Biochemist: What is the target, and where does the binder sit?

Structural biologist: It is a DUF6593 domain-containing protein from Rhizoctonia solani. The site combines loops bearing aromatic side chains with an arginine-rich helix. All structures here are computed, and every verdict on binding comes from a prediction rather than a measurement.

Biochemist: The target sequence is: MSHETQVMTTYTYTLSRGSPTNTVLNGPPGTAEYVISTPFRLGGTQTTITQEGRVIATIQWNVFKKDTVTIDDRTSTVKEAFPKMKLLSTSRTYTTLNGERFKWKGTNKLCCISVETHNTLAMYERAIFSRVRKKPHVLTISPIADYLVEVLIVTWVIAERKARSRRRSGGVVIVGARRNRINNAA

The starting minibinder, 91 residues long, is: FYELLKAFIDELAEIDPQFAQQFKDFNDQAWAQYLDFTGVKSLSEVSDAELKKDFIKILEQFLDVFLDEDEQPHYEEHESLFNRFKELAAQ

Here is the predicted structure of the unmutated complex.
Amino acid sequence: MSHETQVMTTYTYTLSRGSPTNTVLNGPPGTAEYVISTPFRLGGTQTTITQEGRVIATIQWNVFKKDTVTIDDRTSTVKEAFPKMKLLSTSRTYTTLNGERFKWKGTNKLCCISVETHNTLAMYERAIFSRVRKKPHVLTISPIADYLVEVLIVTWVIAERKARSRRRSGGVVIVGARRNRINNAA
Amino acid sequence: FYELLKAFIDELAEIDPQFAQQFKDFNDQAWAQYLDFTGVKSLSEVSDAELKKDFIKILEQFLDVFLDEDEQPHYEEHESLFNRFKELAAQ
Repeated sequence: MSHETQVMTTYTYTLSRGSPTNTVLNGPPGTAEYVISTPFRLGGTQTTITQEGRVIATIQWNVFKKDTVTIDDRTSTVKEAFPKMKLLSTSRTYTTLNGERFKWKGTNKLCCISVETHNTLAMYERAIFSRVRKKPHVLTISPIADYLVEVLIVTWVIAERKARSRRRSGGVVIVGARRNRINNAA
Repeated sequence: FYELLKAFIDELAEIDPQFAQQFKDFNDQAWAQYLDFTGVKSLSEVSDAELKKDFIKILEQFLDVFLDEDEQPHYEEHESLFNRFKELAAQ
């Protein structure tokens, strides 16, 4: 207790590609990267999240049955593991084995918030199209959630994949200027 | 349905022939899974309306899993084409 000199910094993961299902998360120096892969040979139906060869999670994306997620050899449907708070909600809540709950919310910028404390645990910012600045896709994990990094990454993959689908369905403007295009299509 | 699928693949191939081939392979595998999951012996037994509805699901999953947001403006061209054919299939 008397020797707490370590400064906790935000864990910043930079994506190698603009895809939650086919990318590498490059973290702080001295940390191993997370590889997120969906091999085309499998028809794009299974995403695997690994760190140094260890499989952290496998997500089965199904066209004609429910999506599933496997963590520590336990498989459940995405709906069971990450239920929506309400039928029409875009927020999904994860409950840890210790009963801690967090939710991912948003569409264009995703934010992960503790249900109990309201602290921000993680944030995902997509790359910005700008001729003045080019910013990579960044997943930021708060140091207060450093014990949750693996589950935050797994739930982020699911949340961002679902957010991409929502953005294409025309319900939410990806960039403020595009709201008028969606409204004018009606 | 089959006319709609052919038109989609042809238009996708005009944008990106390699991506169109990837979609064709994905689509074939998805319908094989459909037959296995449902127990239907041939797609000829499935109504046109149901085929179109399920094709929309295939379009959505392929785009969500394989499209790289960093490939602009290519991303916008693909998104626009997929959305148009989703609308056509919904008729």

Trial 1 makes D64→R in the binder's third helix and L67→F in the following loop. What happens?

Structural biologist: The variant is predicted to bind worse. Binder D64 originally forms salt bridges with target R161 and R168, and the L67 backbone hydrogen-bonds to target R164. The variant cannot be placed reliably, so repulsion between arginines is only an inference. The start remains the running best.

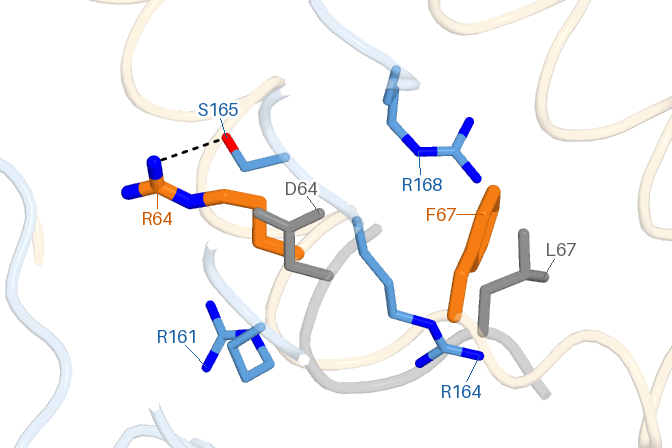
Binder D64→R and L67→F, with old side chains gray, new ones orange, and target R161, R164, S165 and R168 blue. In every panel, a dashed line is a polar contact in that particular model; a bond that most other predictions lack is treated as absent in the text.

Biochemist: What about Q61→K, also in helix 3?

Structural biologist: Predicted binding is far stronger. The lysine keeps glutamine's contacts with target W61 and V63 and its hydrogen bond to the target N62 backbone, and adds a salt bridge to target D67. That charge pairing plausibly drives the gain, although the binder also shifts and other contacts rearrange. This becomes the running best.

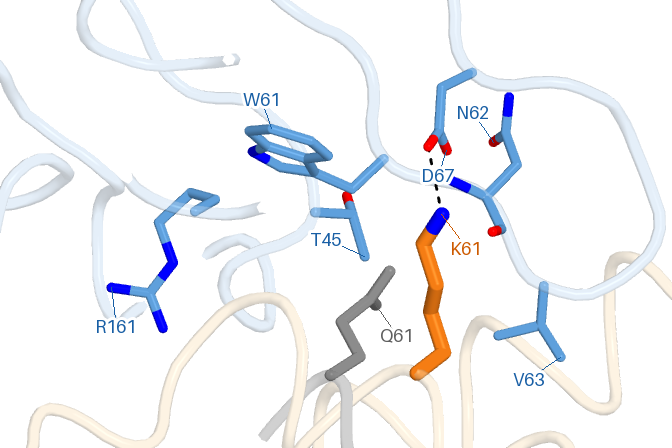
Binder Q61→K with target W61, N62, V63 and D67.

Biochemist: With K61 carried forward, how do D54→L and D64→N in that helix fare?

Structural biologist: They are predicted to diminish binding. Either residue at binder position 54 rests against target F64. Binder N64 still hydrogen-bonds to target R161 and S165, but the salt bridge to target R168 becomes a hydrogen bond. The missing charge may be the cost, though neither substitution is tested alone.

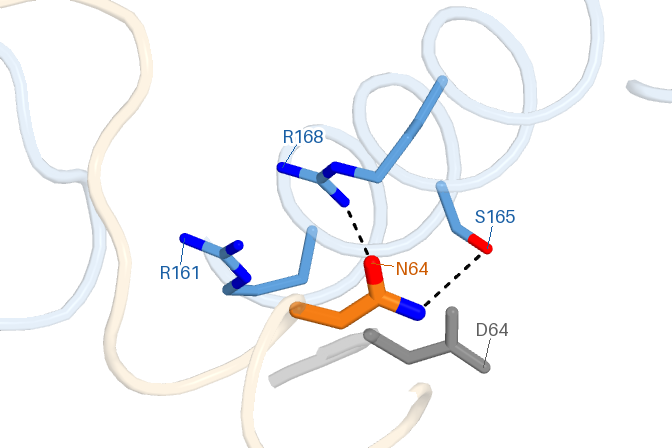
Binder D64→N with target R161, S165 and R168.

Biochemist: Trial 4 pairs Q22→Y in helix 2 with D54→I.

Structural biologist: That design is predicted to bind far worse. In the running best, Q22 lies against target F40 and D54 against target F64. Hydrophobic replacements might seem suited to those rings, but no dependable arrangement emerges, so contacts cannot explain the drop.

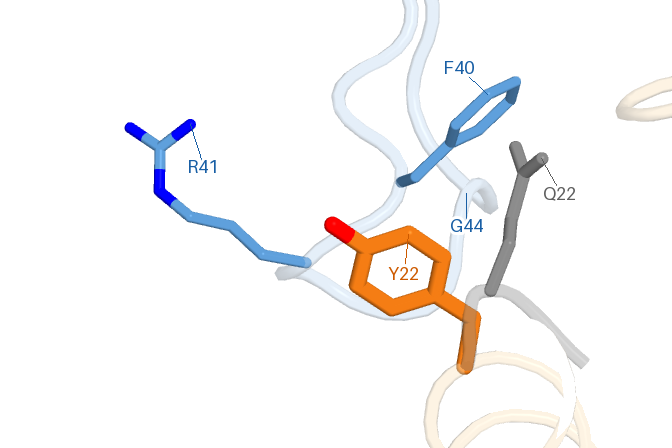
Binder Q22→Y with target F40, R41 and G44.

Biochemist: And Q33→Y alone, in helix 2?

Structural biologist: Predicted binding is weaker. The glutamine hydrogen-bonds to target N62 and to the backbone of target V63, F64 and K65. Tyrosine keeps only a contact with target K65. I infer that this loop needs a slender hydrogen-bonding partner, which a bulky ring cannot replace.

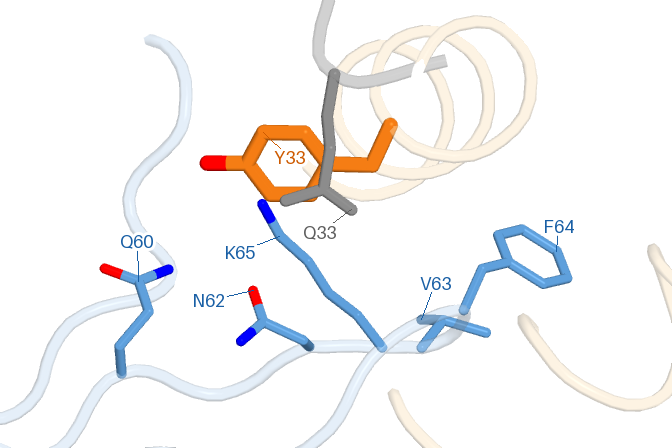
Binder Q33→Y with target N62, V63, F64 and K65.

Biochemist: What do D25→Y and A30→L do in the same helix?

Structural biologist: They are predicted to diminish binding sharply. Binder D25 only grazes target F40 and G43, whereas tyrosine settles against both and target R41. Leucine keeps alanine's contact with target V63 but loses target F64, and binder F26 comes off target V63. Crowding by the larger side chains is possible, but the blame cannot be divided.

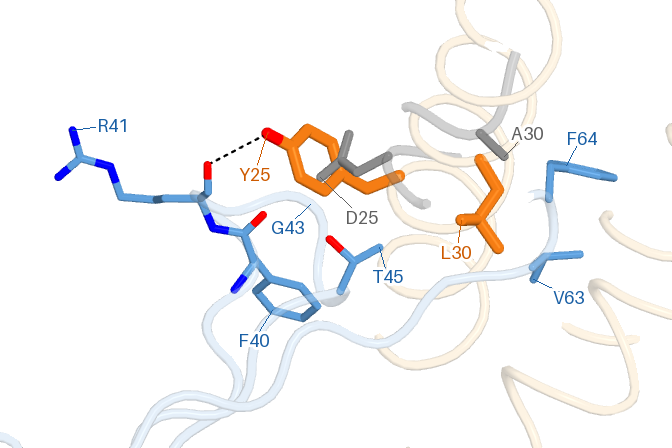
Binder D25→Y and A30→L with target F40, R41, G43, V63 and F64.

Biochemist: Trial 7 has Q29→L in helix 2 and K57→L in helix 3.

Structural biologist: Predicted binding is much weaker. Binder Q29 hydrogen-bonds to target T45, and binder K57 leans on target F64. The leucines make only glancing contacts, and the binder shifts. A leucine side chain cannot hydrogen-bond and has less reach than lysine, either of which may matter.

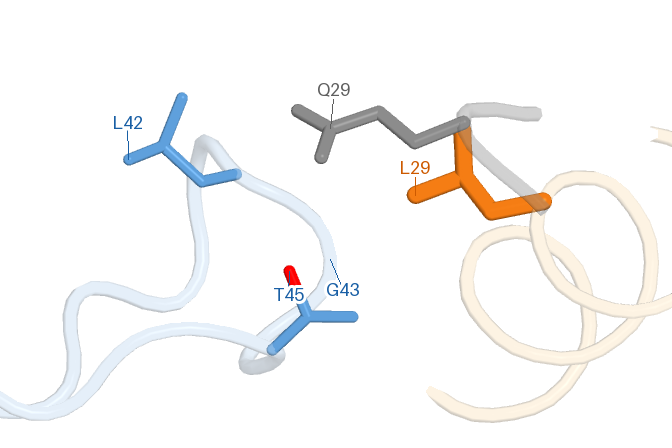
Binder Q29→L with target L42, G43 and T45.

Biochemist: How about K61→T with D68→E, in the loop after helix 3?

Structural biologist: This variant is predicted to bind worse. Threonine touches only target V63, giving up the salt bridge to target D67. Binder D68 pairs with target R161 and R164, while the longer glutamate pairs with target R17 instead as the binder moves. Either loss could contribute, and conserving a charge need not conserve its partners.

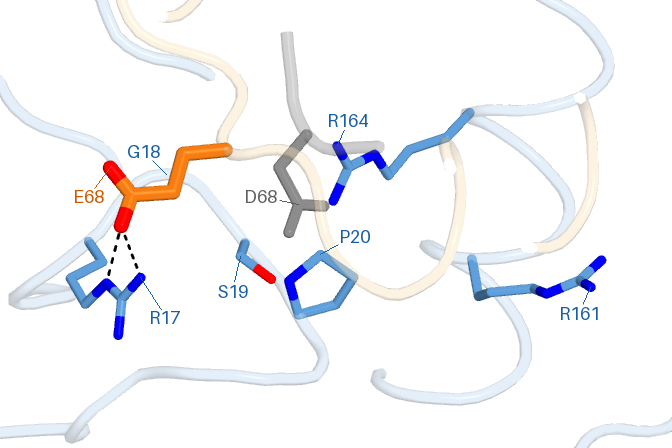
Binder D68→E with target R17, S19, R161 and R164.

Biochemist: And A30→V together with E69→M in that binder loop?

Structural biologist: The pair is predicted to diminish binding greatly. Valine retains alanine's contacts with target V63 and F64, though nearby binder Q33 loses its hydrogen bond to target N62. Methionine forfeits glutamate's salt bridges to target R126 and R167 and merely brushes other arginines. Removing an acid from such a positive patch is a likely cause, but it is not isolated.

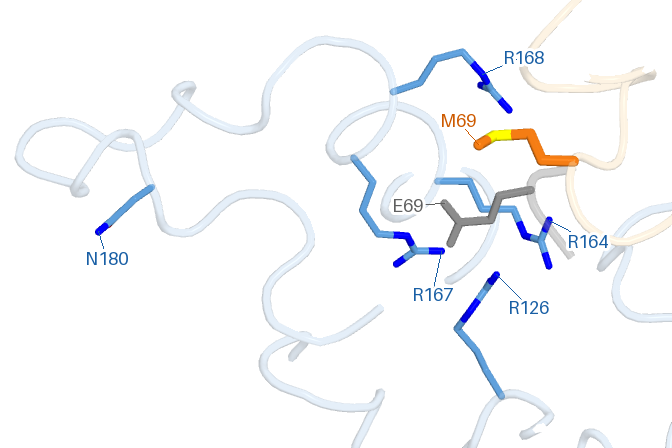
Binder E69→M with target R126, R164, R167 and R168.

Biochemist: Trial 10 makes I58→L and D64→Q, both in helix 3.

Structural biologist: Predicted binding is far weaker. Binder I58 sits against target V63 and F64, while leucine hardly reaches target V63. Binder Q64 keeps the backbone hydrogen bond to target R161 but loses aspartate's links to target S165 and R168. Both shape and charge complementarity appear to suffer.

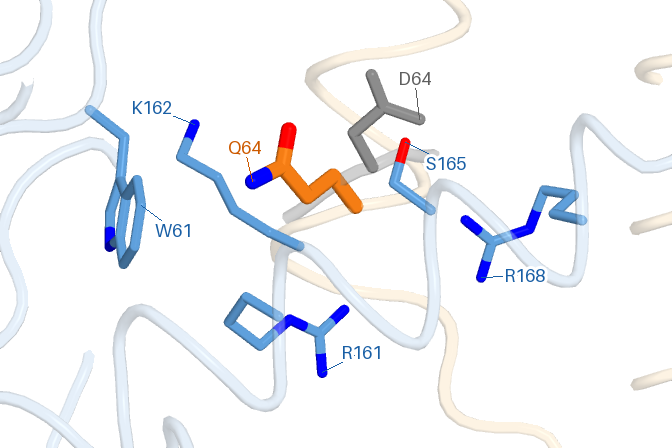
Binder D64→Q with target R161, S165 and R168.

Biochemist: What does Q18→E in helix 2 do?

Structural biologist: Predicted binding is about the same. Both residues only skim target F40, which suggests that this position is peripheral. The running best is still the start plus Q61→K.

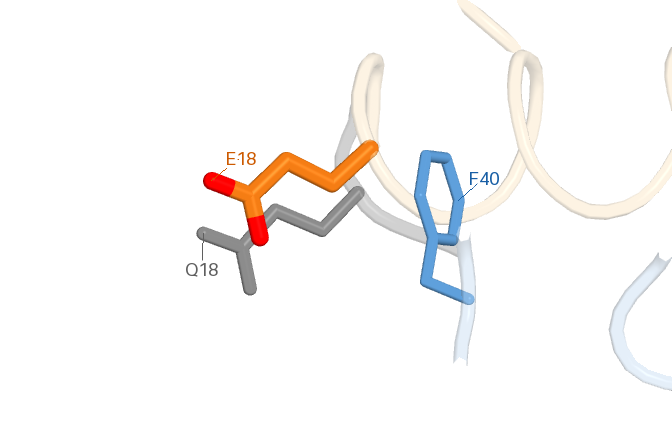
Binder Q18→E with target F40.

Biochemist: How does K61→E fare alongside L67→Y?

Structural biologist: The design is predicted to bind much worse. In the running best, K61 pairs with target D67 and the L67 backbone hydrogen-bonds to target R161. The variant's placement is too uncertain to read new contacts, but a glutamate facing target D67 could well be repelled.

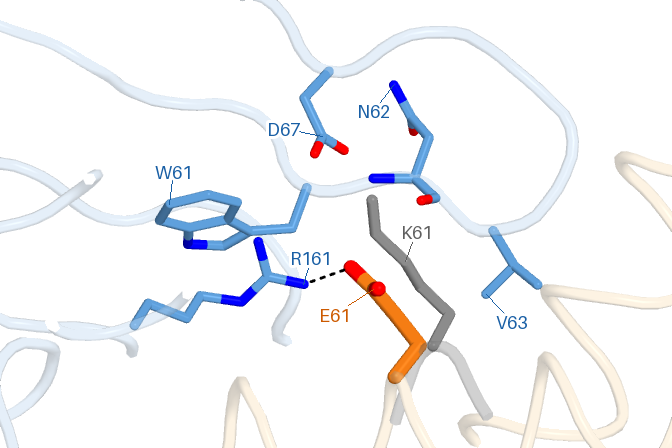
Binder K61→E with target W61, N62, V63 and D67.

Biochemist: Trial 13 combines K61→F with V65→N, a helical turn away.

Structural biologist: Predicted binding is weaker. Phenylalanine still meets target W61, N62 and V63, but lacks lysine's hydrogen bond and salt bridge. Asparagine hydrogen-bonds to target R161 while giving up valine's contact with target W61, and the binder shifts. Packing alone may be insufficient at binder position 61, though the second substitution clouds that reading.

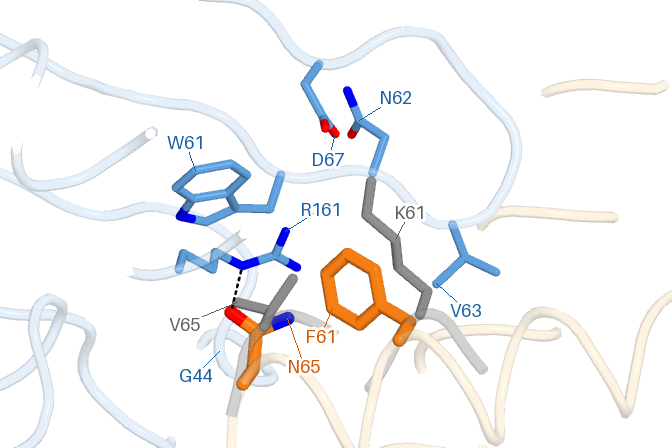
Binder K61→F and V65→N with target W61, N62, V63, D67 and R161.

Biochemist: What about E69→Y and E71→D in the binder loop?

Structural biologist: They are predicted to diminish binding. Tyrosine loses the salt bridges to target R126 and R167. The shorter aspartate still touches target R17, but without glutamate's salt bridge to it or hydrogen bond to the target G18 backbone. This loop seems to need both charge and reach.

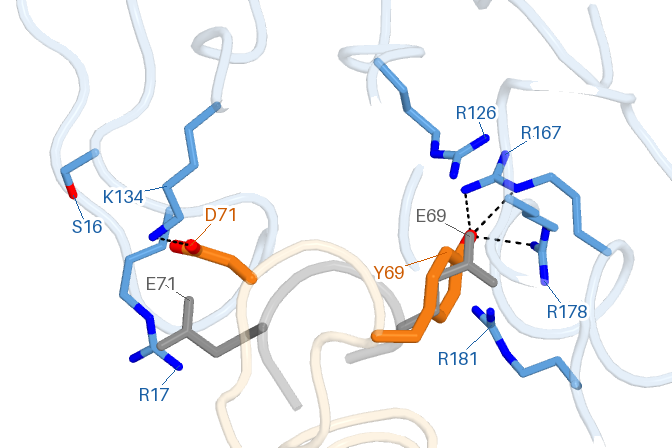
Binder E69→Y and E71→D with target R17, R126 and R167.

Biochemist: Trial 15 makes D25→Q, plus F66→H at the end of helix 3.

Structural biologist: This design is predicted to bind better and becomes the running best. Binder F66 contacts target T38 and G44, whereas histidine lies against target F40 and G44 and hydrogen-bonds to the latter's backbone. Binder Q25, like the aspartate, makes only faint contact. A ring that also satisfies a backbone polar group may explain the gain, but the substitutions share the credit.

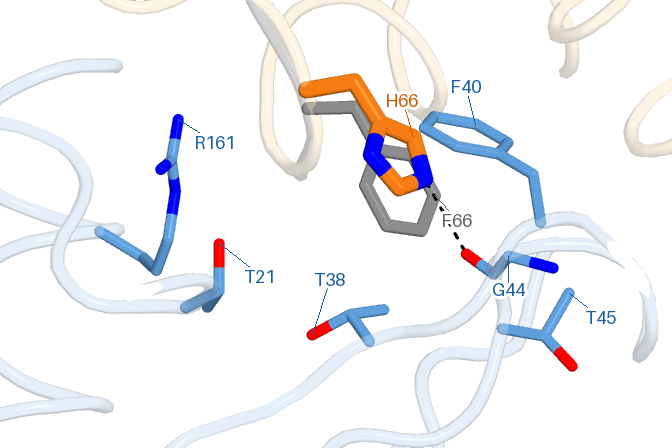
Binder F66→H with target T38, F40 and G44.

Biochemist: From there, what comes of Q25→I and Q33→E in helix 2?

Structural biologist: They are predicted to boost binding, and both are kept. Isoleucine turns faint contact with target F40 and G43 into close packing. Glutamate loses glutamine's hydrogen bond to target N62, but keeps those to the backbone of target V63 and F64 and adds one to that of target K65. A carboxylate suits backbone NH groups, and an aliphatic side chain suits a phenyl ring, so either could help.

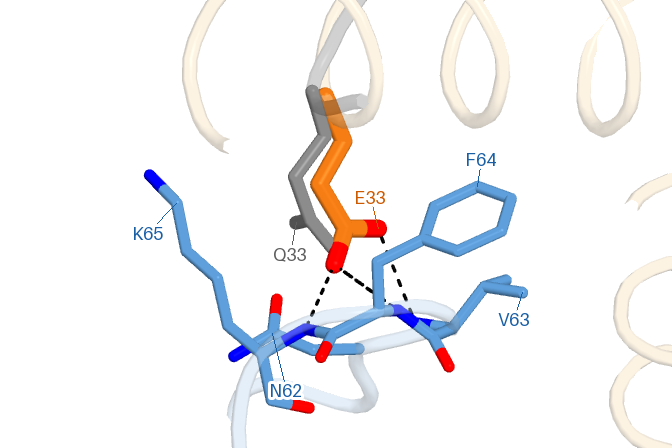
Binder Q33→E with target N62, V63, F64 and K65.

Biochemist: Which design is best overall?

Structural biologist: That one, which is predicted to bind far better than the start and has a confidently modelled interface. Its net substitutions are D25→I, Q33→E, Q61→K and F66→H.

Its sequence is: FYELLKAFIDELAEIDPQFAQQFKIFNDQAWAEYLDFTGVKSLSEVSDAELKKDFIKILEKFLDVHLDEDEQPHYEEHESLFNRFKELAAQ

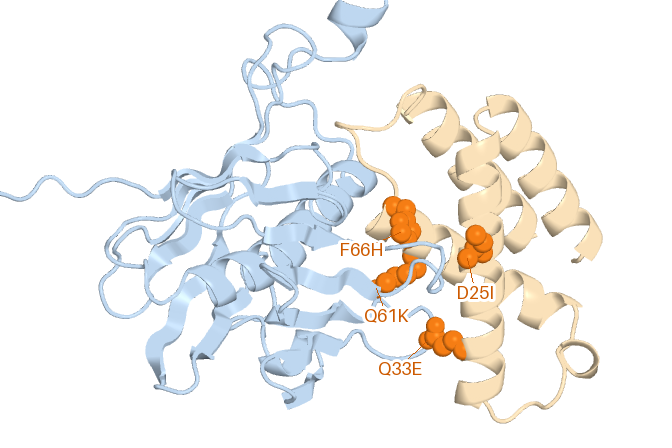
The whole final complex, with the target pale blue, the binder pale orange and side chains that differ from the start as orange spheres.

Biochemist: So what does this target want from a binder?

Structural biologist: The predictions favor lysine at binder position 61, lying along target W61 and V63 and reaching target D67. That is the only gain traced to a single substitution. At binder position 33 they favor glutamate or glutamine, able to hydrogen-bond to the target's loop backbone. Beside target F40 they favor binder I25 and H66, a hydrophobe and a polar ring, although each arrives with another substitution.

The target's arginines are best met by acids, namely binder D64, D68, E69, D70 and E71, and side-chain length seems to matter too. Binder A30, K57 and I58 supply packing around target V63 and F64, while binder V65 covers target W61.

The predictions argue against tyrosine at binder position 33. On the less certain evidence of paired substitutions, they also discourage replacing binder K61, neutralizing or reversing the acids that face the arginines, and enlarging binder A30. Added hydrophobic bulk is no dependable gain here, especially where it displaces a hydrogen bond or salt bridge.